# Fitting a nanobody to a charged helical surface

How does a binder grip a surface made largely of long, flexible, charged side chains? This site, on a DUF3489 domain-containing protein from an unclassified Nitrobacter, is mostly helical, with lysines, an arginine and a glutamate surrounding a few hydrophobic residues. Water already suits those charges, so a binder has to compensate for any it covers.

The target sequence: MVRASAEANKRANKQTKLLDLLRRPAGATIATLVEVSGWQQHSVRGFLAGVVRKRLGLELVSSLEADQRIYRIVAAKQA

The starting binder, a 117-residue nanobody: QVQLVESGGGLVQSGDSLRLSCTASGRTDPIIYMGWYRQAPGKRRELVADIVSRTHANYADSVKGRFTISRDNTKDTVYLQMNSLKPEDTAVYYCNAFAMSPATDYWGKGTQVTVSS

Modelled complex:
């Protein structure tokens, strides 16, 4: 029980940090998100699709910059 | 547990430079993310600059071209070189690190930077 709660907090903290990186003007690459979270790439991609886009409903965009795919959360629209 | 100690703040004139430093202690594992935030009275804390790994730096638009974040490859120390300081840069500057074990943000106590016109 305590162990399960600690693991849930760890995941939540990592998710919050990845969101912070995605909100930076420079955004983030998948490699950066993997490095900061310690997750495997498929888990990072699942987070982007399942949590960022679907659960949170945030607008996640990507662009090709210097041969790297950069992901960013665009500013939330007004109401 | 990670402890962050900032230094280098002070009172300076518009146009001056300051160099902030922040050293992480209390662990031997590398810290991947480190950054500088600032908070002026009556405003929200805002990101100034951060660095992931050793080379991927990011800056707030308001400081681009004036501030440089860097990191010592052999230490858990991050620096913020602040050039061409303006009164609007006046704030408490906080060091931040994100560690993976435990997975959480750590914050320094902050160092005051005051820029008089």
């Amino acid at each position: 029980m305590v162990r399960a709660s600690a693991e849930a907090n760890k995941r939540a903290n990592k998710q919050t940090k990845l969101l912070d990186l995605l909100r930076r003007p420079a955004g983030a690459t998948i490699a950066t998100l993997v490095e900061v979270s310690g997750w495997q790439q498929h888990s990072v991609r699942g987070f982007l699709a399942g949590v960022v886009r679907k659960r949170l409903g945030l607008e996640l965009v990507s662009s090709l910059e210097a041969d790297q795919r950069i992901y960013r959360i665009v500013a939330a629209k007004q109401a | 547990q990670v402890q962050l100690v900032e230094s280098g703040g002070g009172l300076v004139q518009s146009g001056d430079s300051l160099r902030l430093s922040c050293t992480a202690s209390g662990r031997t594992d590398p810290i991947i993310y480190m950054g500088w935030y600032r908070q002026a009275p009556g405003k929200r804390r805002e990101l100034v600059a951060d660095i992931v790994s050793r080379t991927h730096a990011n800056y707030a638009d308001s400081v681009k071209g004036r501030f440089t974040i860097s990191r010592d490859n052999t230490k858990d120390t991050v620096y913020l070189q602040m050039n061409s300081l303006k009164p609007e840069d006046t704030a408490v500057y906080y060091c931040n690190a994100f560690a993976m074990s435990p997975a959480t943000d750590y914050w320094g106590k902050g160092t005051q930077v005051t820029v008089s016109s």

Every structure and binding verdict here comes from computation, with no experimental measurement behind it. Numbering runs sequentially along each chain, without an antibody scheme. Replacements are always in the binder, and each round is compared with the parent sequence, the best design so far.

## Round 1

Do Asn58 to Asp and Ala103 to Gly improve, impair or maintain binding? They likely impair it severely, and the starting sequence stays.

Asn58, in CDR2, rests against target Pro25 and Ala26, while Ala103, in CDR3, has no stable contact. The variant cannot be placed reliably. A charge beside nonpolar residues or a looser loop could be responsible.

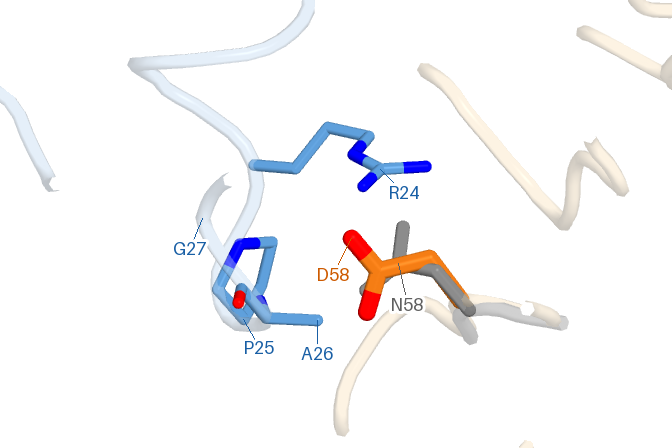
Asn58 to Asp, overlaid on the parent pose near target Arg24, Pro25 and Ala26, with the old side chain gray, the new one orange and target residues blue. The close-ups each come from a single predicted structure, whose polar contacts are dashed; the text goes by what most predictions agree on, which may be fewer bonds.

## Round 2

With Asp50 to Tyr, Asn58 to Asp and Tyr59 to Leu, is binding tighter or looser? Far looser, the prediction says, so none is kept.

In the parent's CDR2, Asp50 grazes target Arg24 and Tyr59 makes no lasting contact. No dependable pose emerges. Asp58 appears in both setbacks, though never alone.

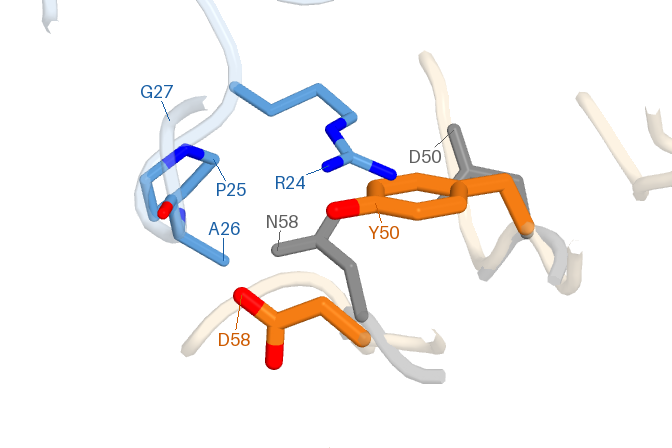
Asp50 to Tyr and Asn58 to Asp, overlaid on the parent pose near target Arg24 and Pro25.

## Round 3

Do Arg54 to Lys and Asn58 to Ser leave affinity intact? No, predicted affinity increases, and both enter the parent sequence.

Position 58 trades its contact with target Pro25 and Ala26 for a hydrogen bond to target Arg24, a natural partner for serine's hydroxyl oxygen. Position 54, also in CDR2, has no steady contact before or after. Serine is the more visible explanation, but the two are not tested separately.

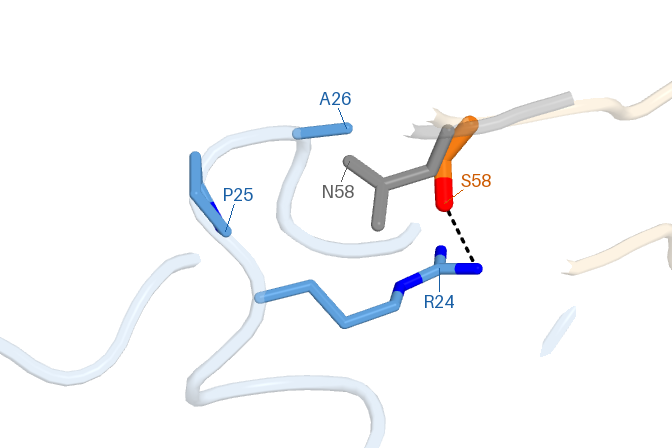
Asn58 to Ser beside target Arg24, Pro25 and Ala26.

## Round 4

What do Tyr33 to Ser, Val52 to Gly and Asp105 to Lys do to binding? They likely weaken it greatly and are discarded.

In the updated parent, CDR1's Tyr33 lies against target Lys17 and Leu21, CDR2's Val52 meets target Thr32 and Val36, and CDR3's Asp105 forms a salt bridge with Lys17. The variant's placement is uncertain, plausibly because it strips away packing and faces lysine with lysine.

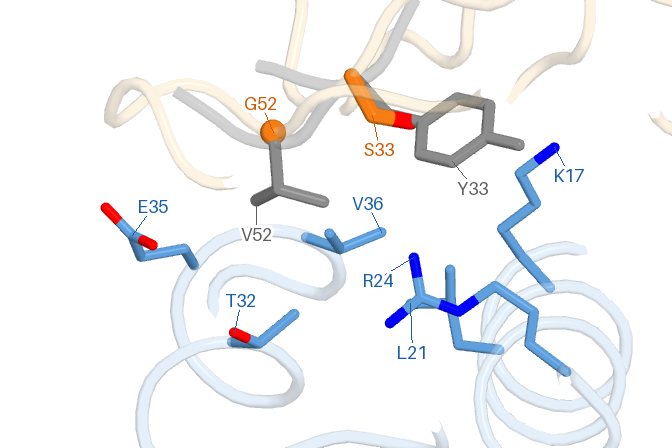
Val52 to Gly and Tyr33 to Ser, overlaid on the parent pose near target Lys17, Leu21, Thr32 and Val36.

## Round 5

Would Asp50 to Thr, Met100 to Val and Ala103 to Gly tighten or loosen the grip? The modelled grip is much looser, and the parent stands.

Asp50 now forms a salt bridge with target Arg24, which neutral threonine cannot. In CDR3, Met100 skims target Glu35 through Gly38, while Ala103 touches target Lys10 and Lys14 and makes a backbone hydrogen bond to Asn13. The variant finds no convincing position.

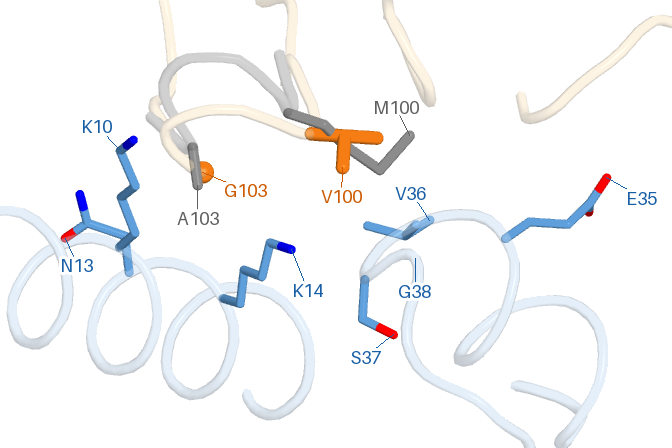
Met100 to Val and Ala103 to Gly, overlaid on the parent pose near target Lys10, Asn13, Lys14 and Glu35.

## Round 6

Is affinity preserved by Ile32 to Val, Val52 to Ala and Phe98 to Trp? No, computed affinity drops steeply, so all are dropped.

CDR1's Ile32 sits against target Glu35 and Val36, and CDR3's Phe98 against target Asn13, Lys14, Lys17 and Val36. Shrinking positions 32 and 52 while enlarging the ring may spoil the fit around Val36, though no reliable pose confirms this.

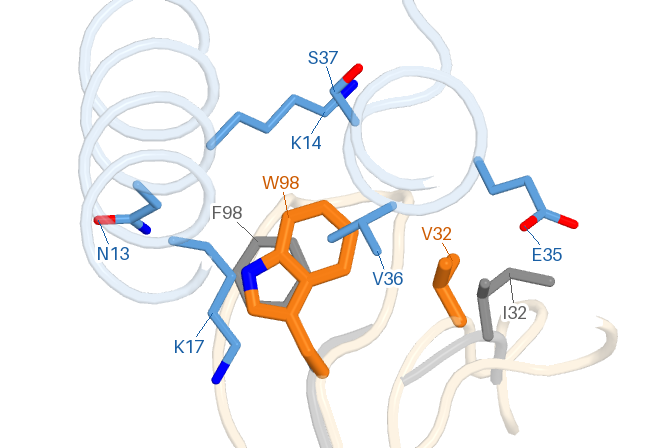
Phe98 to Trp and Ile32 to Val, overlaid on the parent pose near target Lys14, Lys17 and Val36.

## Round 7

Do Tyr33 to Glu, Phe98 to Leu and Pro102 to Asp help or hurt? They likely hurt badly, and the parent is retained.

Both aromatic rings against target Lys17 disappear, and the binder's position becomes unclear. Glutamate could pair with that lysine but seems a poor neighbour for target Leu21. Pro102, in CDR3, has no steady contact to lose.

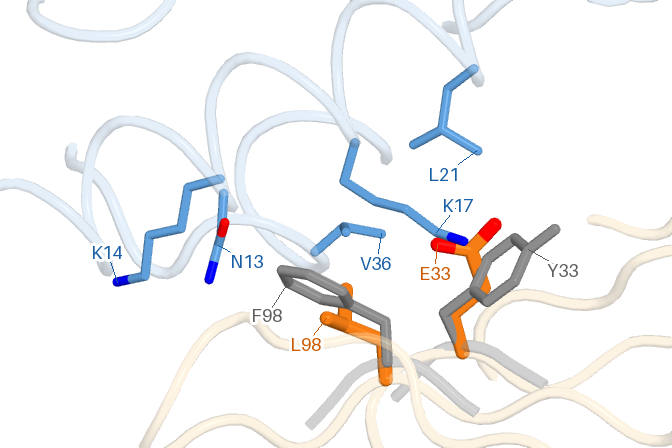
Phe98 to Leu and Tyr33 to Glu, overlaid on the parent pose near target Lys17, Leu21 and Val36.

## Round 8

Does a variant with Pro102 to Tyr and Asp105 to Asn bind more tightly or more loosely? Much more loosely in the model, so it is set aside.

Asparagine resembles aspartate in shape but lacks the charge for the salt bridge to target Lys17. Removing proline may also relax CDR3. Either could explain why no clear pose forms.

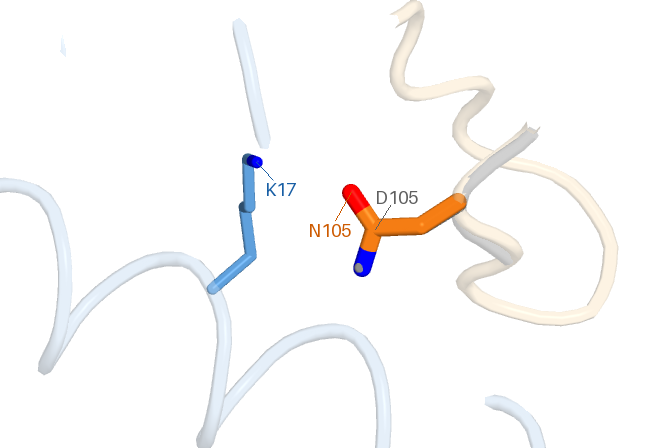
Asp105 to Asn, overlaid on the parent pose beside target Lys17.

## Round 9

Does affinity hold with Tyr33 to Lys, Ala103 to Pro and Thr104 to Val? No, it is predicted to fall sharply, and none carries forward.

Lys33 would bring positive charge toward target Lys17. Proline lacks a backbone NH and could disturb position 103's hydrogen bond to target Asn13, which neighbouring Thr104 only brushes. The variant's pose is unresolved.

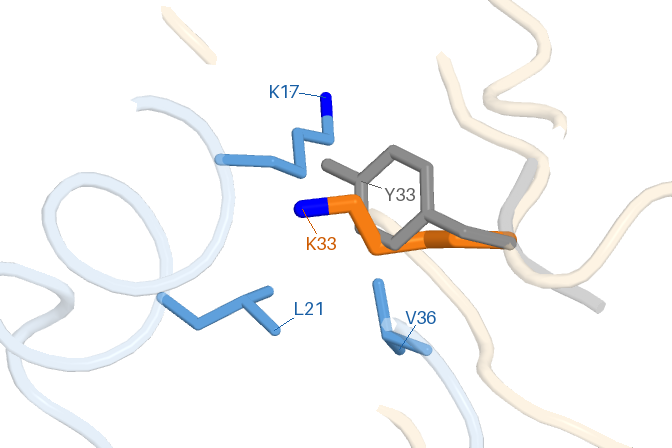
Tyr33 to Lys, overlaid on the parent pose near target Lys17, Leu21 and Val36.

## Round 10

How do Ile32 to Tyr, Tyr33 to Glu and Ala103 to Ser affect binding? They likely impair it heavily, leaving the parent unchanged.

CDR1 gains bulk beside target Val36 and charge beside target Leu21, either of which might prevent a settled pose. Serine could keep the backbone bond to target Asn13, so the old contacts say little about its role.

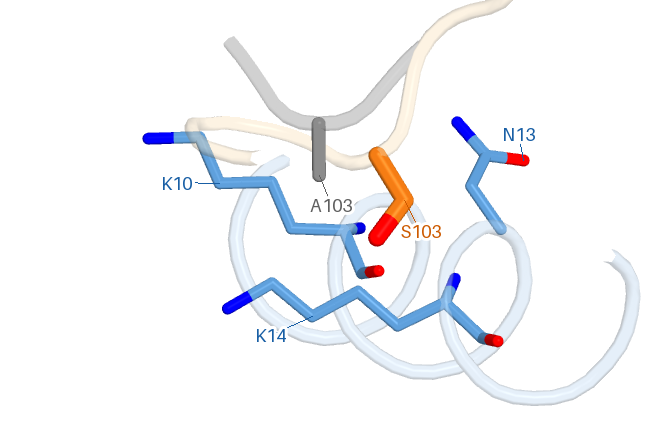
Ala103 to Ser, overlaid on the parent pose near target Lys10, Asn13 and Lys14.

## Round 11

Is binding tighter or looser with Tyr33 to Leu, Val52 to Thr and Met100 to Asp? Predicted binding is tighter, and this becomes the parent sequence.

Asp100 replaces methionine's glancing contacts with salt bridges to target Lys10 and Lys14. Thr52, shaped like valine but bearing a hydroxyl, hydrogen-bonds to target Glu35. Leu33 only lightly touches target Lys17, Leu21 and Val36, so a ring is evidently not essential there.

Elsewhere, binder Tyr37 gains a hydrogen bond to target Arg24, and binder Lys54 meets Glu35 and makes a backbone bond to it. Binder Asn96 loses its hydrogen bond to Lys17, and Phe98 leaves target Asn13 and Lys14. The new polar pairings plausibly outweigh these losses, though no single replacement can claim the gain.

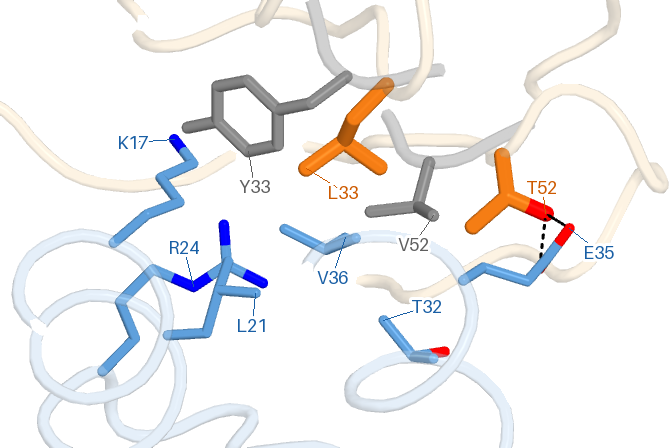
Val52 to Thr and Tyr33 to Leu near target Lys17, Leu21, Glu35 and Val36.

## Round 12

Do Thr52 to Asp, Asp100 to Gln and Asp105 to Glu leave affinity intact? No, modelled affinity plunges, and they are rejected.

Asp52 would confront target Glu35 with a like charge, and Gln100 cannot form salt bridges to target Lys10 and Lys14. Glu105 keeps its charge but lengthens a side chain that pairs with target Lys17 and lies near target Asp20. No trustworthy pose results.

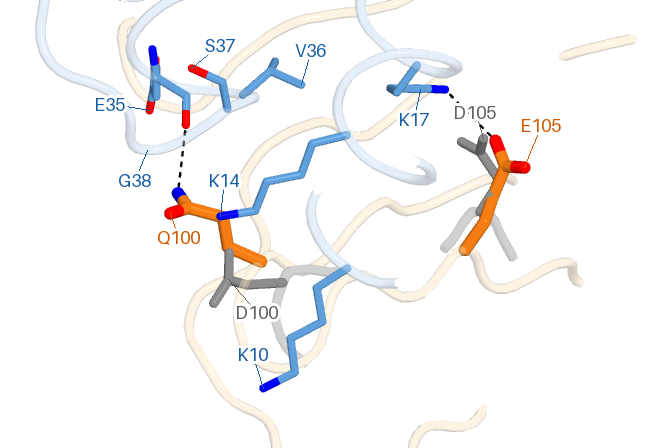
Asp100 to Gln and Asp105 to Glu near target Lys10, Lys14 and Lys17.

## Round 13

Do Leu33 to Pro, Asp50 to Ser and Ser53 to Leu strengthen or weaken binding? They likely weaken it greatly, so the parent stays.

Leu33 and CDR2's Ser53 make only light contacts, the latter with target Glu35. Giving up Asp50's salt bridge to target Arg24 is the obvious suspect for the ill-defined pose, although proline might also distort CDR1.

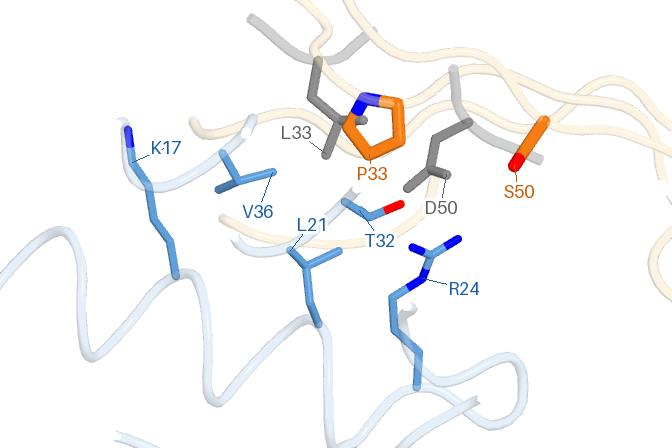
Leu33 to Pro and Asp50 to Ser near target Leu21, Arg24 and Val36.

## Round 14

Would His56 to Tyr, Phe98 to His and Asp100 to Gly bind more tightly or more loosely? Far more loosely by prediction, and none is adopted.

CDR2's His56 hydrogen-bonds to target Glu35, a distance that longer tyrosine may overshoot. Histidine at 98 is more polar against target Val36, and glycine removes the charge facing target Lys10 and Lys14. The complex has no firm arrangement.

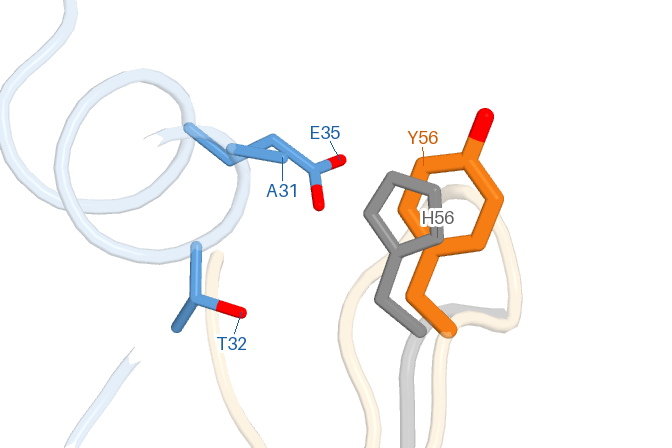
His56 to Tyr, overlaid on the parent pose near target Ala31, Thr32 and Glu35.

## Round 15

Is affinity maintained with Asp50 to Asn and Phe98 to Leu? No, expected affinity drops a long way, and both are left behind.

These modest replacements neutralise the partner of target Arg24 and remove the ring against target Lys17 and Val36. The binder cannot be placed with confidence, suggesting that the charge, the ring or both matter.

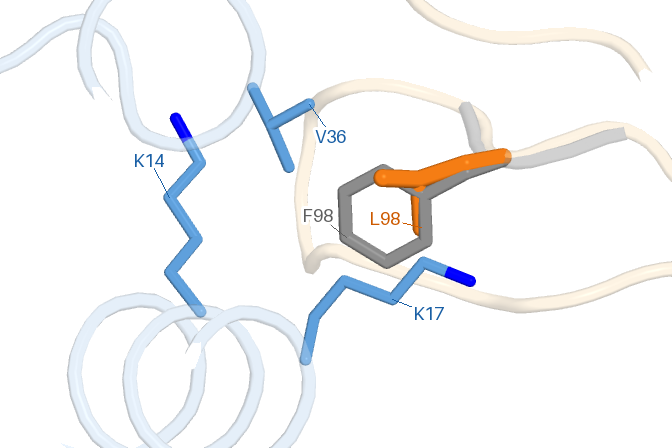
Phe98 to Leu, overlaid on the parent pose near target Lys14, Lys17 and Val36.

## Round 16

Do Ile32 to Pro, Ser53 to Arg and Ser101 to Thr improve, impair or maintain binding? They likely improve it greatly, and all join the parent sequence.

Arg53 turns a faint contact with target Glu35 into a backbone hydrogen bond, with no salt bridge seen. Thr101, in CDR3, keeps serine's hydrogen bond to target Lys10, while Pro32 touches Glu35 and target Val36 more lightly than isoleucine does. Binder Thr52 gains contact with target Thr32, and binder Asp105 no longer crowds target Asp20.

These small shifts do not fully explain so large a gain. Proline and branched threonine may also steady their loops.

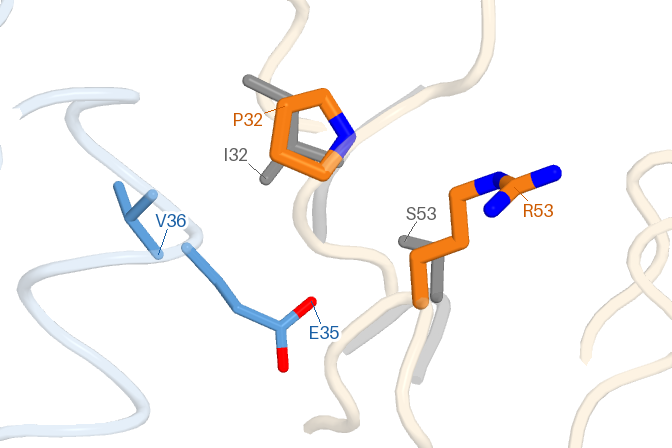
Ile32 to Pro and Ser53 to Arg beside target Glu35 and Val36.

## Round 17

With Pro32 to Gln, Phe98 to Leu and Asp105 to Pro, is the hold tighter or looser? The computed hold is much looser, so the parent remains.

The pose shifts. Gln32 hydrogen-bonds to target Lys17 and the backbone of target Val36, and Leu98 still meets both, but Pro105 gives up the salt bridge to Lys17. Binder Leu47 reaches target Ala26, and binder Ala99 makes a backbone bond to Lys17.

Meanwhile, binder Asp100 and Thr101 lose their bonds to target Lys10, Ala103 loses its bond to target Asn13, and binder Asp61 approaches like-charged target Glu65. The fresh contacts apparently cannot make up for CDR3's lost ones.

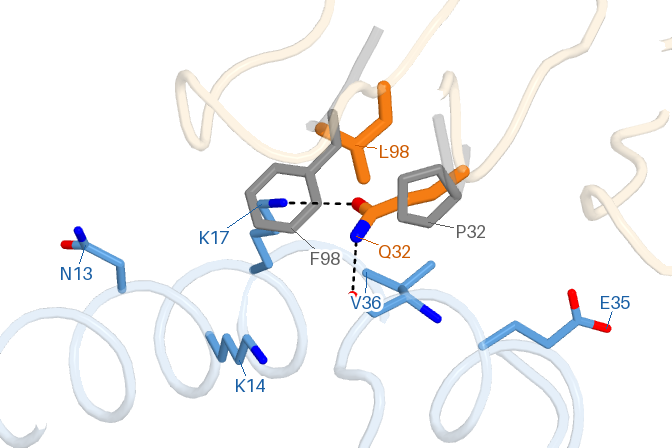
Phe98 to Leu and Pro32 to Gln near target Lys17, Glu35 and Val36.

## Round 18

Do Lys54 to Arg, Ala103 to Leu and Asp105 to Asn leave affinity intact? No, predicted affinity falls steeply, and they are discarded.

Arginine could preserve position 54's backbone bond to target Glu35. Leucine, however, may crowd target Asn13 and Lys14, and asparagine again removes the charge facing target Lys17. No credible pose is available to tell these apart.

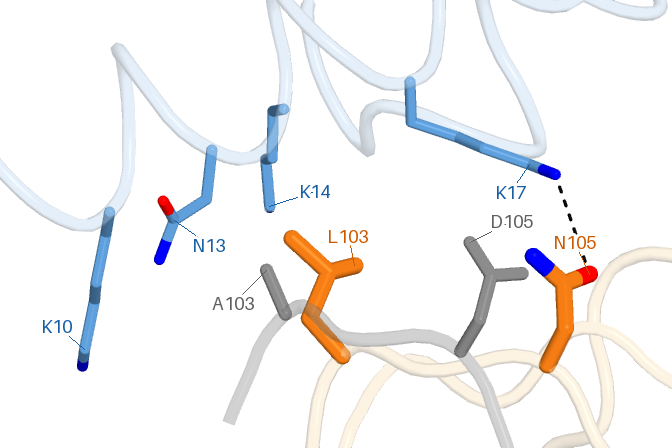
Ala103 to Leu and Asp105 to Asn near target Asn13, Lys14 and Lys17.

## Round 19

What do Asp50 to Tyr, Thr52 to Asp and Asp100 to Gln do to binding? They likely impair it severely and are not kept.

The variant removes the acids paired with target Arg24, Lys10 and Lys14, and puts one where threonine bonds to target Glu35. That mismatch of charges could well explain its uncertain placement.

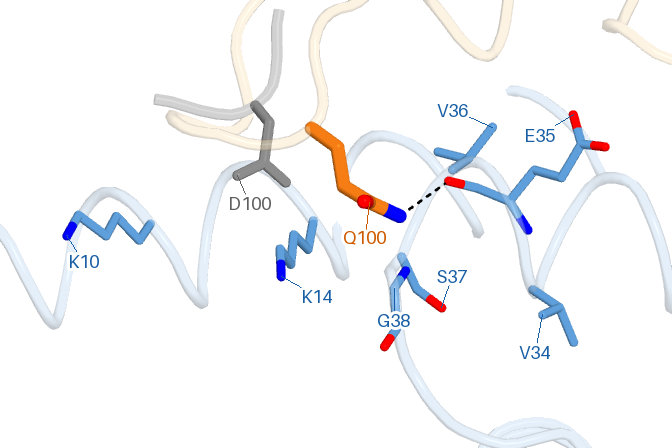
Asp100 to Gln near target Lys10, Lys14 and Glu35.

## What this target wants

The best design comes from round 16 and combines the replacements of rounds 3, 11 and 16. It has a confidently modelled interface and is predicted to bind far better than the start.

Its sequence: QVQLVESGGGLVQSGDSLRLSCTASGRTDPIPLMGWYRQAPGKRRELVADITRKTHASYADSVKGRFTISRDNTKDTVYLQMNSLKPEDTAVYYCNAFADTPATDYWGKGTQVTVSS

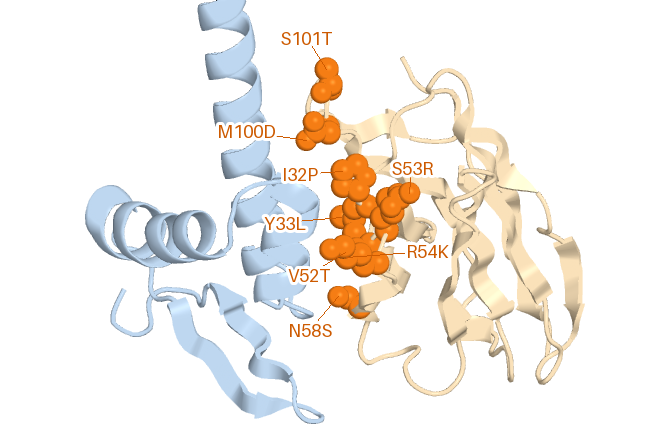
The final complex, with the target pale blue, the binder pale orange and side chains that differ from the start as orange spheres.

The predictions favor aspartates at binder positions 50, 100 and 105, facing target Arg24, the Lys10 and Lys14 pair, and Lys17 respectively. Binder framework residues Tyr37 and Leu47 also meet Arg24. In CDR3, they favor a hydroxyl at 101 for Lys10 and a small alanine at 103, whose backbone bonds to target Asn13.

Around target Glu35, the favored design offers hydrogen bonds from binder Thr52 and His56, plus backbone bonds involving Arg53 and Lys54. Binder Leu33 and Phe98 provide nonpolar cover for target Val36. Pro32 and Ser58 arrive with predicted gains but have no prominent final contact.

The predictions argue against removing those aspartates, placing an acid at 52 or a charge at 33, and replacing Phe98 or Ala103. Since every round changes several residues, each of these preferences is an inference from combinations.